Binder substitutions against a DinB-like domain-containing protein

A tryptophan flanked by histidines marks the binding site on this target, a bacterial DinB-like domain-containing protein. The starting design, an 80-residue minibinder, meets it with helices 2 and 3 and an acidic C-terminal tail. All structures and binding outcomes here are computed predictions, with no measurements behind them.

Target sequence: MQDIPDLLESLRRSPKILSQFVLSIPEAKLDLRRGEGFWTVAEHYSHLADVQPMLTKRIERFMNEDNPEFVPFIPGEDKAESDTPLRMSIESALELFSCNRASQLQLLESADDIAWKKRATHPEYEEYSLYILTRHVLMHDHWHMYRMEELWLTRNTYLTRLE

Starting binder: MDLRDEFYDIYEEYFGDRDLTEEEFERLFEEMEERFRRYYGFLDEDDDDNSYFLQALRLFALLFLLEVFGLDDYDDDRII

Here is the predicted structure of the unmutated complex.
């Protein structure tokens, strides 16, 4: 039996986790960059918010198409500009994230067994499904929150070295 | 739920071949726990949502250990 109820509850909790975490960080720290090639805290939460409409559309396509086709989205790949996310205000990012998550959950909660097993065409997965996409959405939430926590709390060489 | 036991389970499942000493494991657990509780400190551990808390803990532990062992250096910003 799949763990879909637990997966959806975890997705429902992400906006609260994101909001409380980001609001705990002093404003002066949001735009600090530890080095070339690293995103700031603000870039991470801006990216989290900015990709949500695309994720909502992918879920909608699973509901409405027989065999949707997806390709990976990679930030900055299609552009000549910087590959860092455009900065959003905290208020705008949190609103965009939470509004889209609510829409995503409405769709996912309405999905029946056929919808959850529906396949999509994907260059990297032979059996890409709504379930795989939904697990990825949860992982993506926490990956960027982990990177923001690392920047704010750890600050330096990130972990105890095992020497 | 015992956070140490959950962290150990993730460590053994994915990185058991790294042969950490007990002292090394304990130092990693203490660091992981401190960061996780700051990250999720508003969550009520006694809530009916223990499965949600467990999922969050397992994800954080996995990401933490990937970074400890230097396996987190490619870009996971992608959307599949």
């Amino acid at each position: 039996m799949q763990d879909i109820p637990d997966l959806l509850e975890s997705l429902r909790r992400s906006p609260k986790i994101l909001s409380q975490f980001v609001l705990s960080i002093p404003e002066a720290k949001l735009d600090l960059r530890r080095g070339e090639g690293f995103w700031t805290v603000a870039e991470h939460y801006s990216h989290l918010a900015d990709v949500q409409p695309m994720l909502t559309k992918r879920i909608e396509r699973f509901m409405n198409e027989d065999n949707p086709e997806f390709v990976p989205f990679i930030p900055g790949e299609d552009k000549a500009e910087s590959d860092t996310p455009l900065r959003m205000s905290i208020e705008s990012a949190l609103e965009l994230f939470s509004c889209n998550r609510a829409s995503q959950l409405q769709l996912l909660e309405s999905a029946d067994d056929i919808a959850w097993k529906k396949r999509a065409t994907h260059p990297e997965y032979e059996e890409y499904s709504l379930y795989i996409l939904t697990r990825h959405v949860l992982m993506h939430d926490h990956w960027h929150m982990y990177r923001m926590e690392e920047l704010w709390l750890t600050r330096n060489t990130y972990l105890t070295r095992l020497e | 739920m015992d956070l140490r036991d959950e962290f150990y389970d993730i460590y053994e499942e994915y990185f058991g071949d790294r042969d950490l000493t007990e002292e090394e494991f304990e130092r990693l657990f203490e660091e992981m726990e401190e960061r996780f509780r700051r990250y999720y400190g508003f969550l009520d551990e006694d809530d009916d949502d223990n499965s949600y808390f467990l999922q969050a803990l397992r994800l954080f532990a996995l990401l933490f250990l990937l970074e400890v062992f230097g396996l987190d250096d490619y870009d996971d910003d992608r959307i599949i």

Each variant makes substitutions in the baseline, the best binder so far.

1. Does binding rise after Arg38Trp+Glu67Val? Prediction: No, it falls. In the baseline, Arg38 on helix 2 rests against target Leu153, while Glu67 on helix 3 hydrogen-bonds to target Tyr146 and forms a salt bridge with Arg147. Valine can make neither polar link, a plausible cost, but the variant has no reliable pose and either substitution could be responsible.

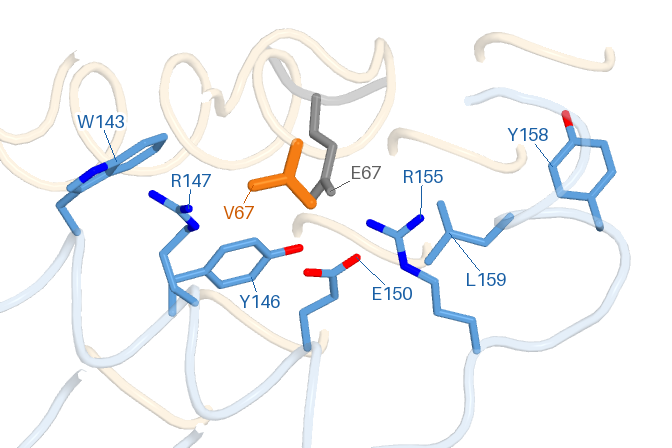
Glu67Val is shown with the old side chain gray, the new one orange, and target residues including Tyr146 and Arg147 blue. These views use one predicted model apiece and draw its polar contacts as dashes; some don't hold up in repeat predictions, and the text doesn't count them.

2. Could Ile80Ser give the binder a tighter hold? Prediction: No, a looser hold. The terminal Ile80 lies against target Tyr125, Tyr128 and His136, and its backbone hydrogen-bonds to Arg58, Tyr128 and His136. The variant cannot be placed reliably, but small, polar serine probably fills this aromatic recess poorly.

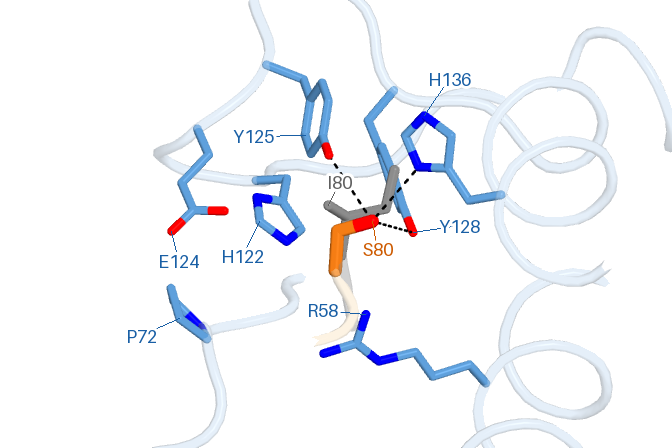
Ile80Ser is shown among target Arg58, Tyr125, Tyr128 and His136.

3. Is it true that Arg38Ile+Ser51Gly would leave binding unaffected? Prediction: No, binding would drop. Binder Arg38 contacts target Leu153, and binder Ser51, at the start of helix 3, grazes target Asp6. Branched isoleucine and flexible glycine may suit these helices less well, though the new pose is too uncertain to tell.

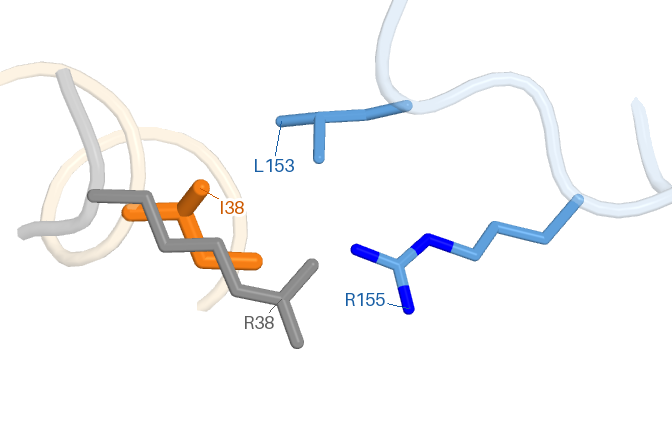
Arg38Ile is shown near target Leu153 and Arg155.

4. Is the Glu31Pro variant a stronger binder? Prediction: No, it binds about as well, and the baseline stays. Glu31 on helix 2 hydrogen-bonds to target Thr160, whereas proline only brushes Tyr158. That bond appears dispensable, and proline seems tolerated here despite its tendency to disturb helices.

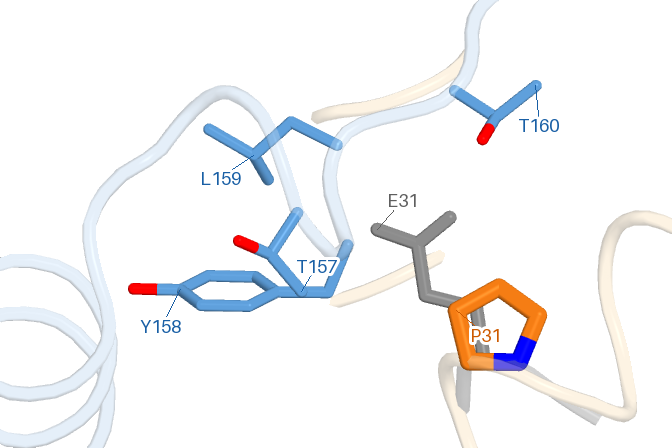
Glu31Pro is shown beside target Tyr158 and Thr160.

5. Does binding rise after Glu31Gln+Arg35Pro+Tyr40Phe? Prediction: No, it falls. Along helix 2, Glu31 hydrogen-bonds to target Thr160, Arg35 pairs with target Glu149, and Tyr40 hydrogen-bonds to target His142. Proline removes a positive charge and phenylalanine a hydroxyl. Either loss could matter, but the substitutions come together and yield no dependable pose.

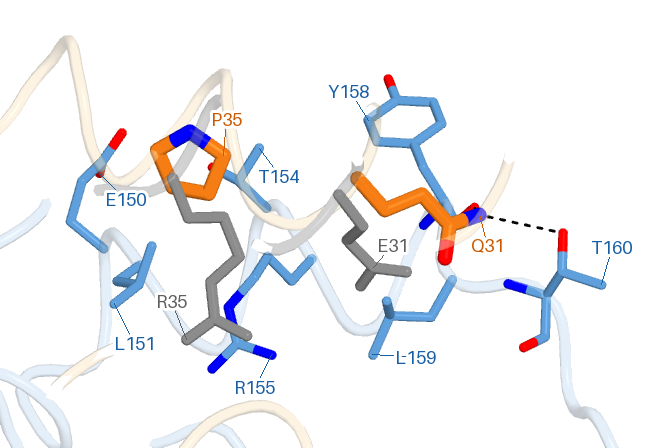
Arg35Pro and Glu31Gln are shown near target Thr154, Tyr158 and Thr160.

6. Could Ser51Glu+Asp76Glu tighten the hold on the target? Prediction: No, the hold stays similar, and neither is kept. Position 51 gives up its faint contact with target Asp6. In the tail, the longer Glu76 stays against target Trp143 and reaches Arg147 for a salt bridge. Lost packing elsewhere, including binder Tyr39 against target Ile17, may offset that gain.

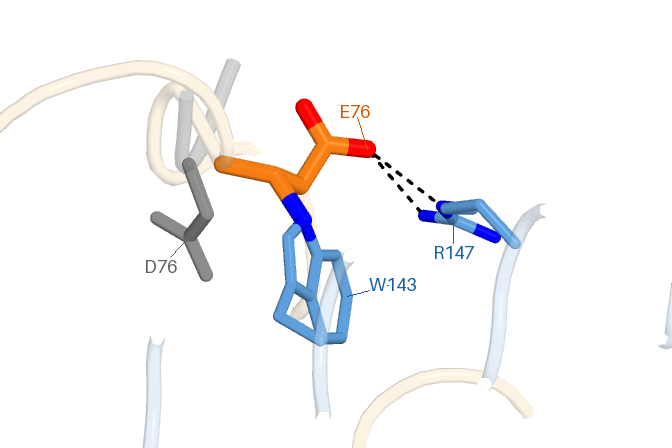
Asp76Glu is shown with target Trp143 and Arg147.

7. Would Arg35Asn+Phe42Leu+Glu67Ile leave binding unaffected? Prediction: No, binding would drop. The binder loses the charges that pair with target Glu149 and Arg147, along with the helix 2 ring that covers target Ile17 and Gln20. The new contacts are uncertain, so lost charge pairing is only one possible cause.

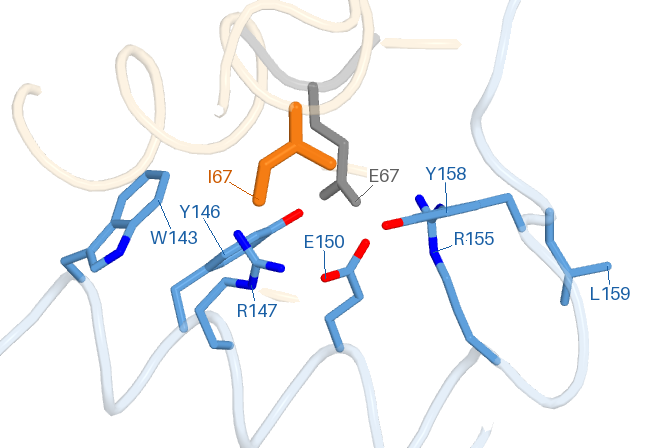
Glu67Ile is shown near target Tyr146, Arg147 and Leu159.

8. Is the Leu20Ile variant a stronger binder? Prediction: No, it binds about as well and is not adopted. Leu20, in a loop, has no lasting target contact, while isoleucine reaches target Leu162. Binder Asp72 also gains a backbone hydrogen bond to target Arg147, but these additions apparently count for little.

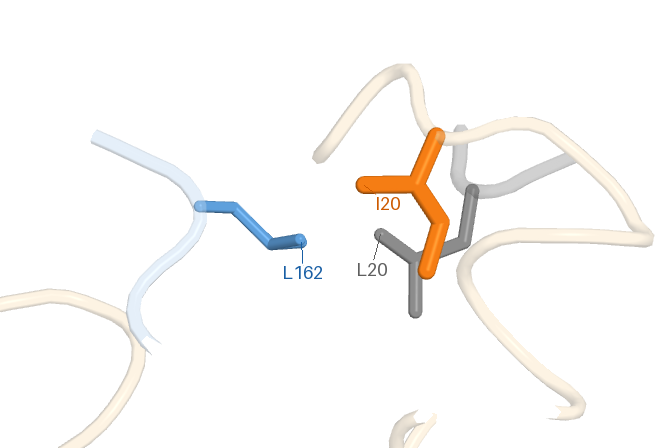
Leu20Ile is shown beside target Leu162.

9. Does binding rise after Arg27Gln+Arg35Asp+Glu67Arg? Prediction: No, it falls. Arg27 on helix 2 only skims the target's C-terminal end, but the other substitutions reverse salt-bridging charges. No trustworthy pose emerges. In the old one, Asp35 would face target Glu149 and Arg67 would face target Arg147, which suggests repulsion.

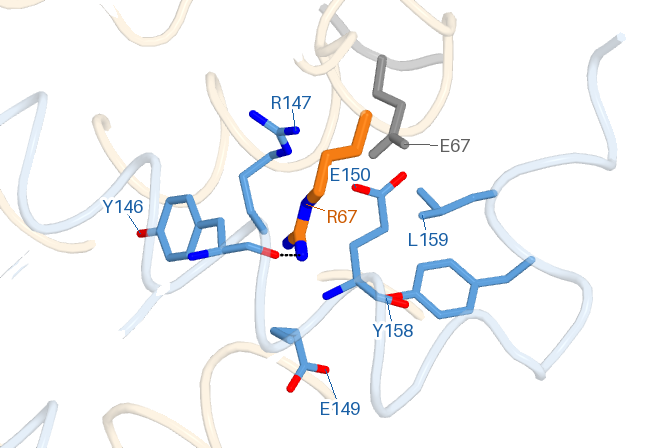
Glu67Arg is shown near target Tyr146, Arg147 and Glu150.

10. Could Glu31Asp+Asp76Asn+Arg78Met give a tighter hold? Prediction: Yes, a tighter hold, and this becomes the baseline. Asp31 keeps the hydrogen bond to target Thr160 and adds one to Tyr158. Where Asp76 leaned on target Trp143, Asn76 hydrogen-bonds to the target backbone at Gly37 and Trp39. Position 78 trades a salt bridge with target Glu124 for packing against His136, Met139, His140 and Trp143. Flexible, nonpolar methionine plausibly suits that ring-lined surface, though no substitution can be credited alone.

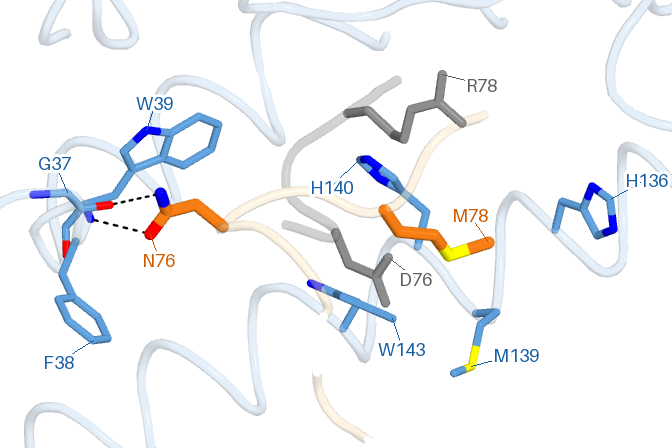
Arg78Met and Asp76Asn are shown near target Trp39, Met139, His140 and Trp143, with the old binder laid onto the new pose.

11. Is it true that Asp46Glu would leave binding unaffected? Prediction: No, binding would rise, so Glu46 joins the baseline. Neither side chain at this helix 2 position keeps contact with the target, and binder Phe42 loses its packing against target Gln20. The contacts do not explain the gain.

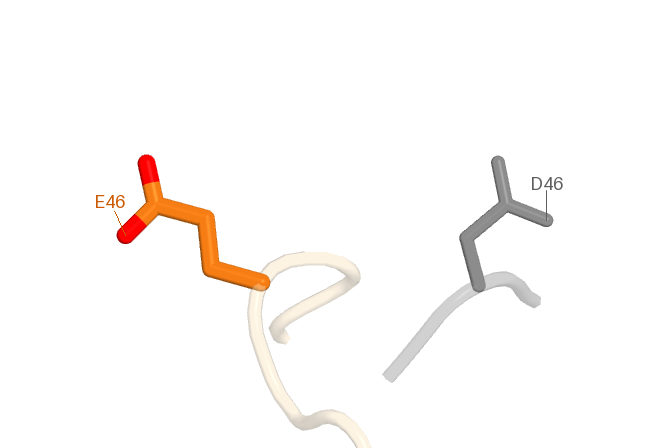
Asp46Glu is shown with the old binder laid onto the new pose and no target residue close enough to draw.

12. Is the Arg35Pro+Tyr52Met+Asp77Tyr variant a stronger binder? Prediction: No, it is far weaker. In the baseline, Arg35 pairs with target Glu149, Tyr52 on helix 3 lies against target Arg13, and Asp77 in the tail hydrogen-bonds to target His47, His140 and His144. Bulky tyrosine may not fit that histidine cluster, and proline removes the salt bridge, but there is no credible pose to check either explanation against.

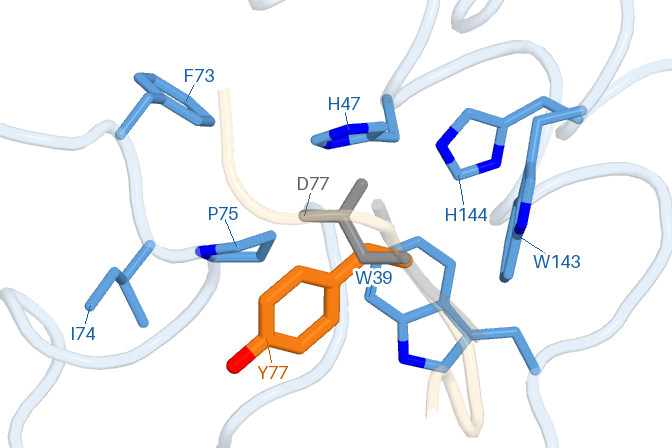
Asp77Tyr is shown among target Trp39, His47, Trp143 and His144.

13. Does binding rise after Leu43Val+Glu67Gln? Prediction: No, it falls. On helix 2, the shorter Val43 loses leucine's contact with target Ile17. Neutral Gln67 hydrogen-bonds to target Tyr146 and Glu150, easing a like-charge encounter with the latter but giving up the Arg147 salt bridge and Leu159 packing. Together, the losses seem to outweigh the relief.

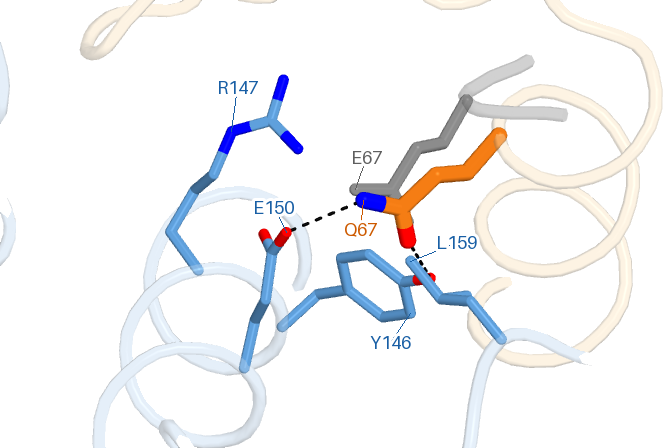
Glu67Gln is shown with target Tyr146, Arg147, Glu150 and Leu159.

14. Could Asp44Ile+Tyr74Gly+Ile79Glu tighten the binder's hold? Prediction: No, a far looser hold. Position 44 on helix 2 loses a glancing contact with target Gln20. In the tail, Gly74 lacks the ring that lay against target Phe38, while Glu79 keeps the backbone hydrogen bond to target Tyr125 but sets a negative charge against Glu124. The pose shifts, and both lost packing and repulsion may contribute.

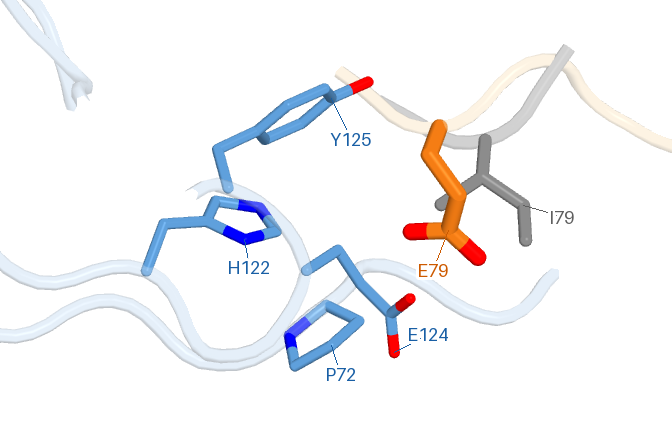
Ile79Glu is shown near target His122, Glu124 and Tyr125.

15. Would Ser51Val+Ala56Ile leave binding unaffected? Prediction: No, binding would rise greatly, and both are kept. Ser51 had been hydrogen-bonding to target Asp6, whereas valine packs against it and bonds through the backbone. Further along helix 3, Ala56 had no stable contact, but isoleucine reaches target Leu138 and His142, plausibly filling empty space with nonpolar bulk. The pose shifts, bringing binder Tyr40 onto target Phe21 and parting binder Arg35 from target Thr154, so the gain may reflect the whole rearrangement.

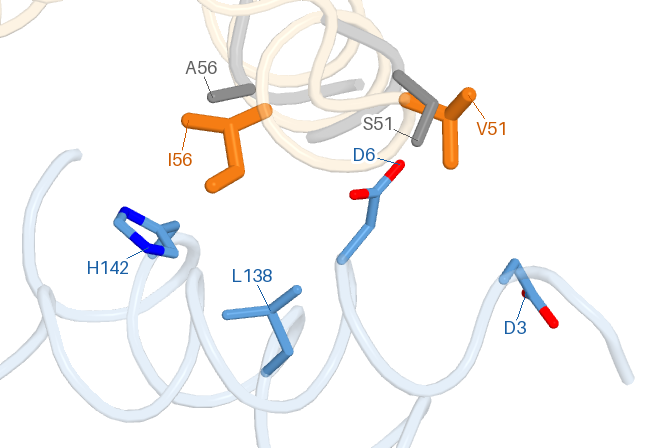
Ser51Val and Ala56Ile are shown with target Asp3, Asp6, Leu138 and His142, with the old binder laid onto the new pose.

The best design overall carries Glu31Asp+Asp46Glu+Ser51Val+Ala56Ile+Asp76Asn+Arg78Met. It is predicted to bind far better than the starting design, with a confidently modelled interface.

Final binder: MDLRDEFYDIYEEYFGDRDLTEEEFERLFEDMEERFRRYYGFLDEEDDDNVYFLQILRLFALLFLLEVFGLDDYDNDMII

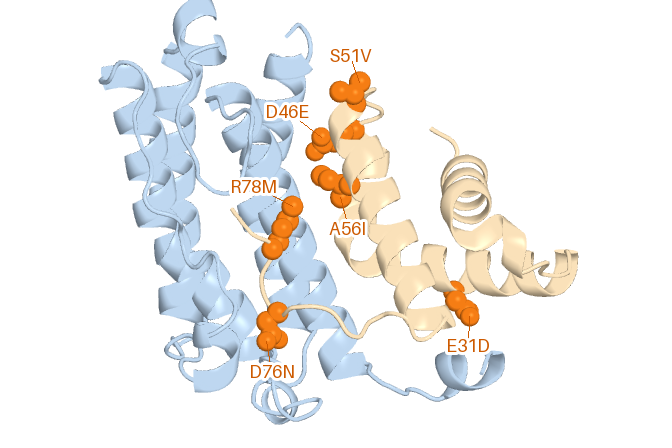
The final complex is shown with the target pale blue, the binder pale orange, and side chains that differ from the start as orange spheres.

On the binder's helices, the predictions favor aromatic side chains at 39, 40 and 42, against target Ile17, Gln20 and Phe21, and nonpolar ones at 56, 59, 60 and 63, along target Leu138, His142, Trp143 and Tyr146. They favor binder Val51 together with Ile56, and Glu46 for unclear reasons. Binder Arg35 and Glu67 look worth keeping, since every variant replacing either is predicted weaker, although neither is changed alone.

In the binder's tail, the predictions favor neutral, polar Asn76 against the target backbone, small, acidic Asp77 among the target's histidines, and nonpolar side chains at 78 to 80. They argue against serine at 80 and, less directly, against reversed charges at 35 and 67, proline at 35, glycine at 74, a bulky ring at 77 and an acid at 79.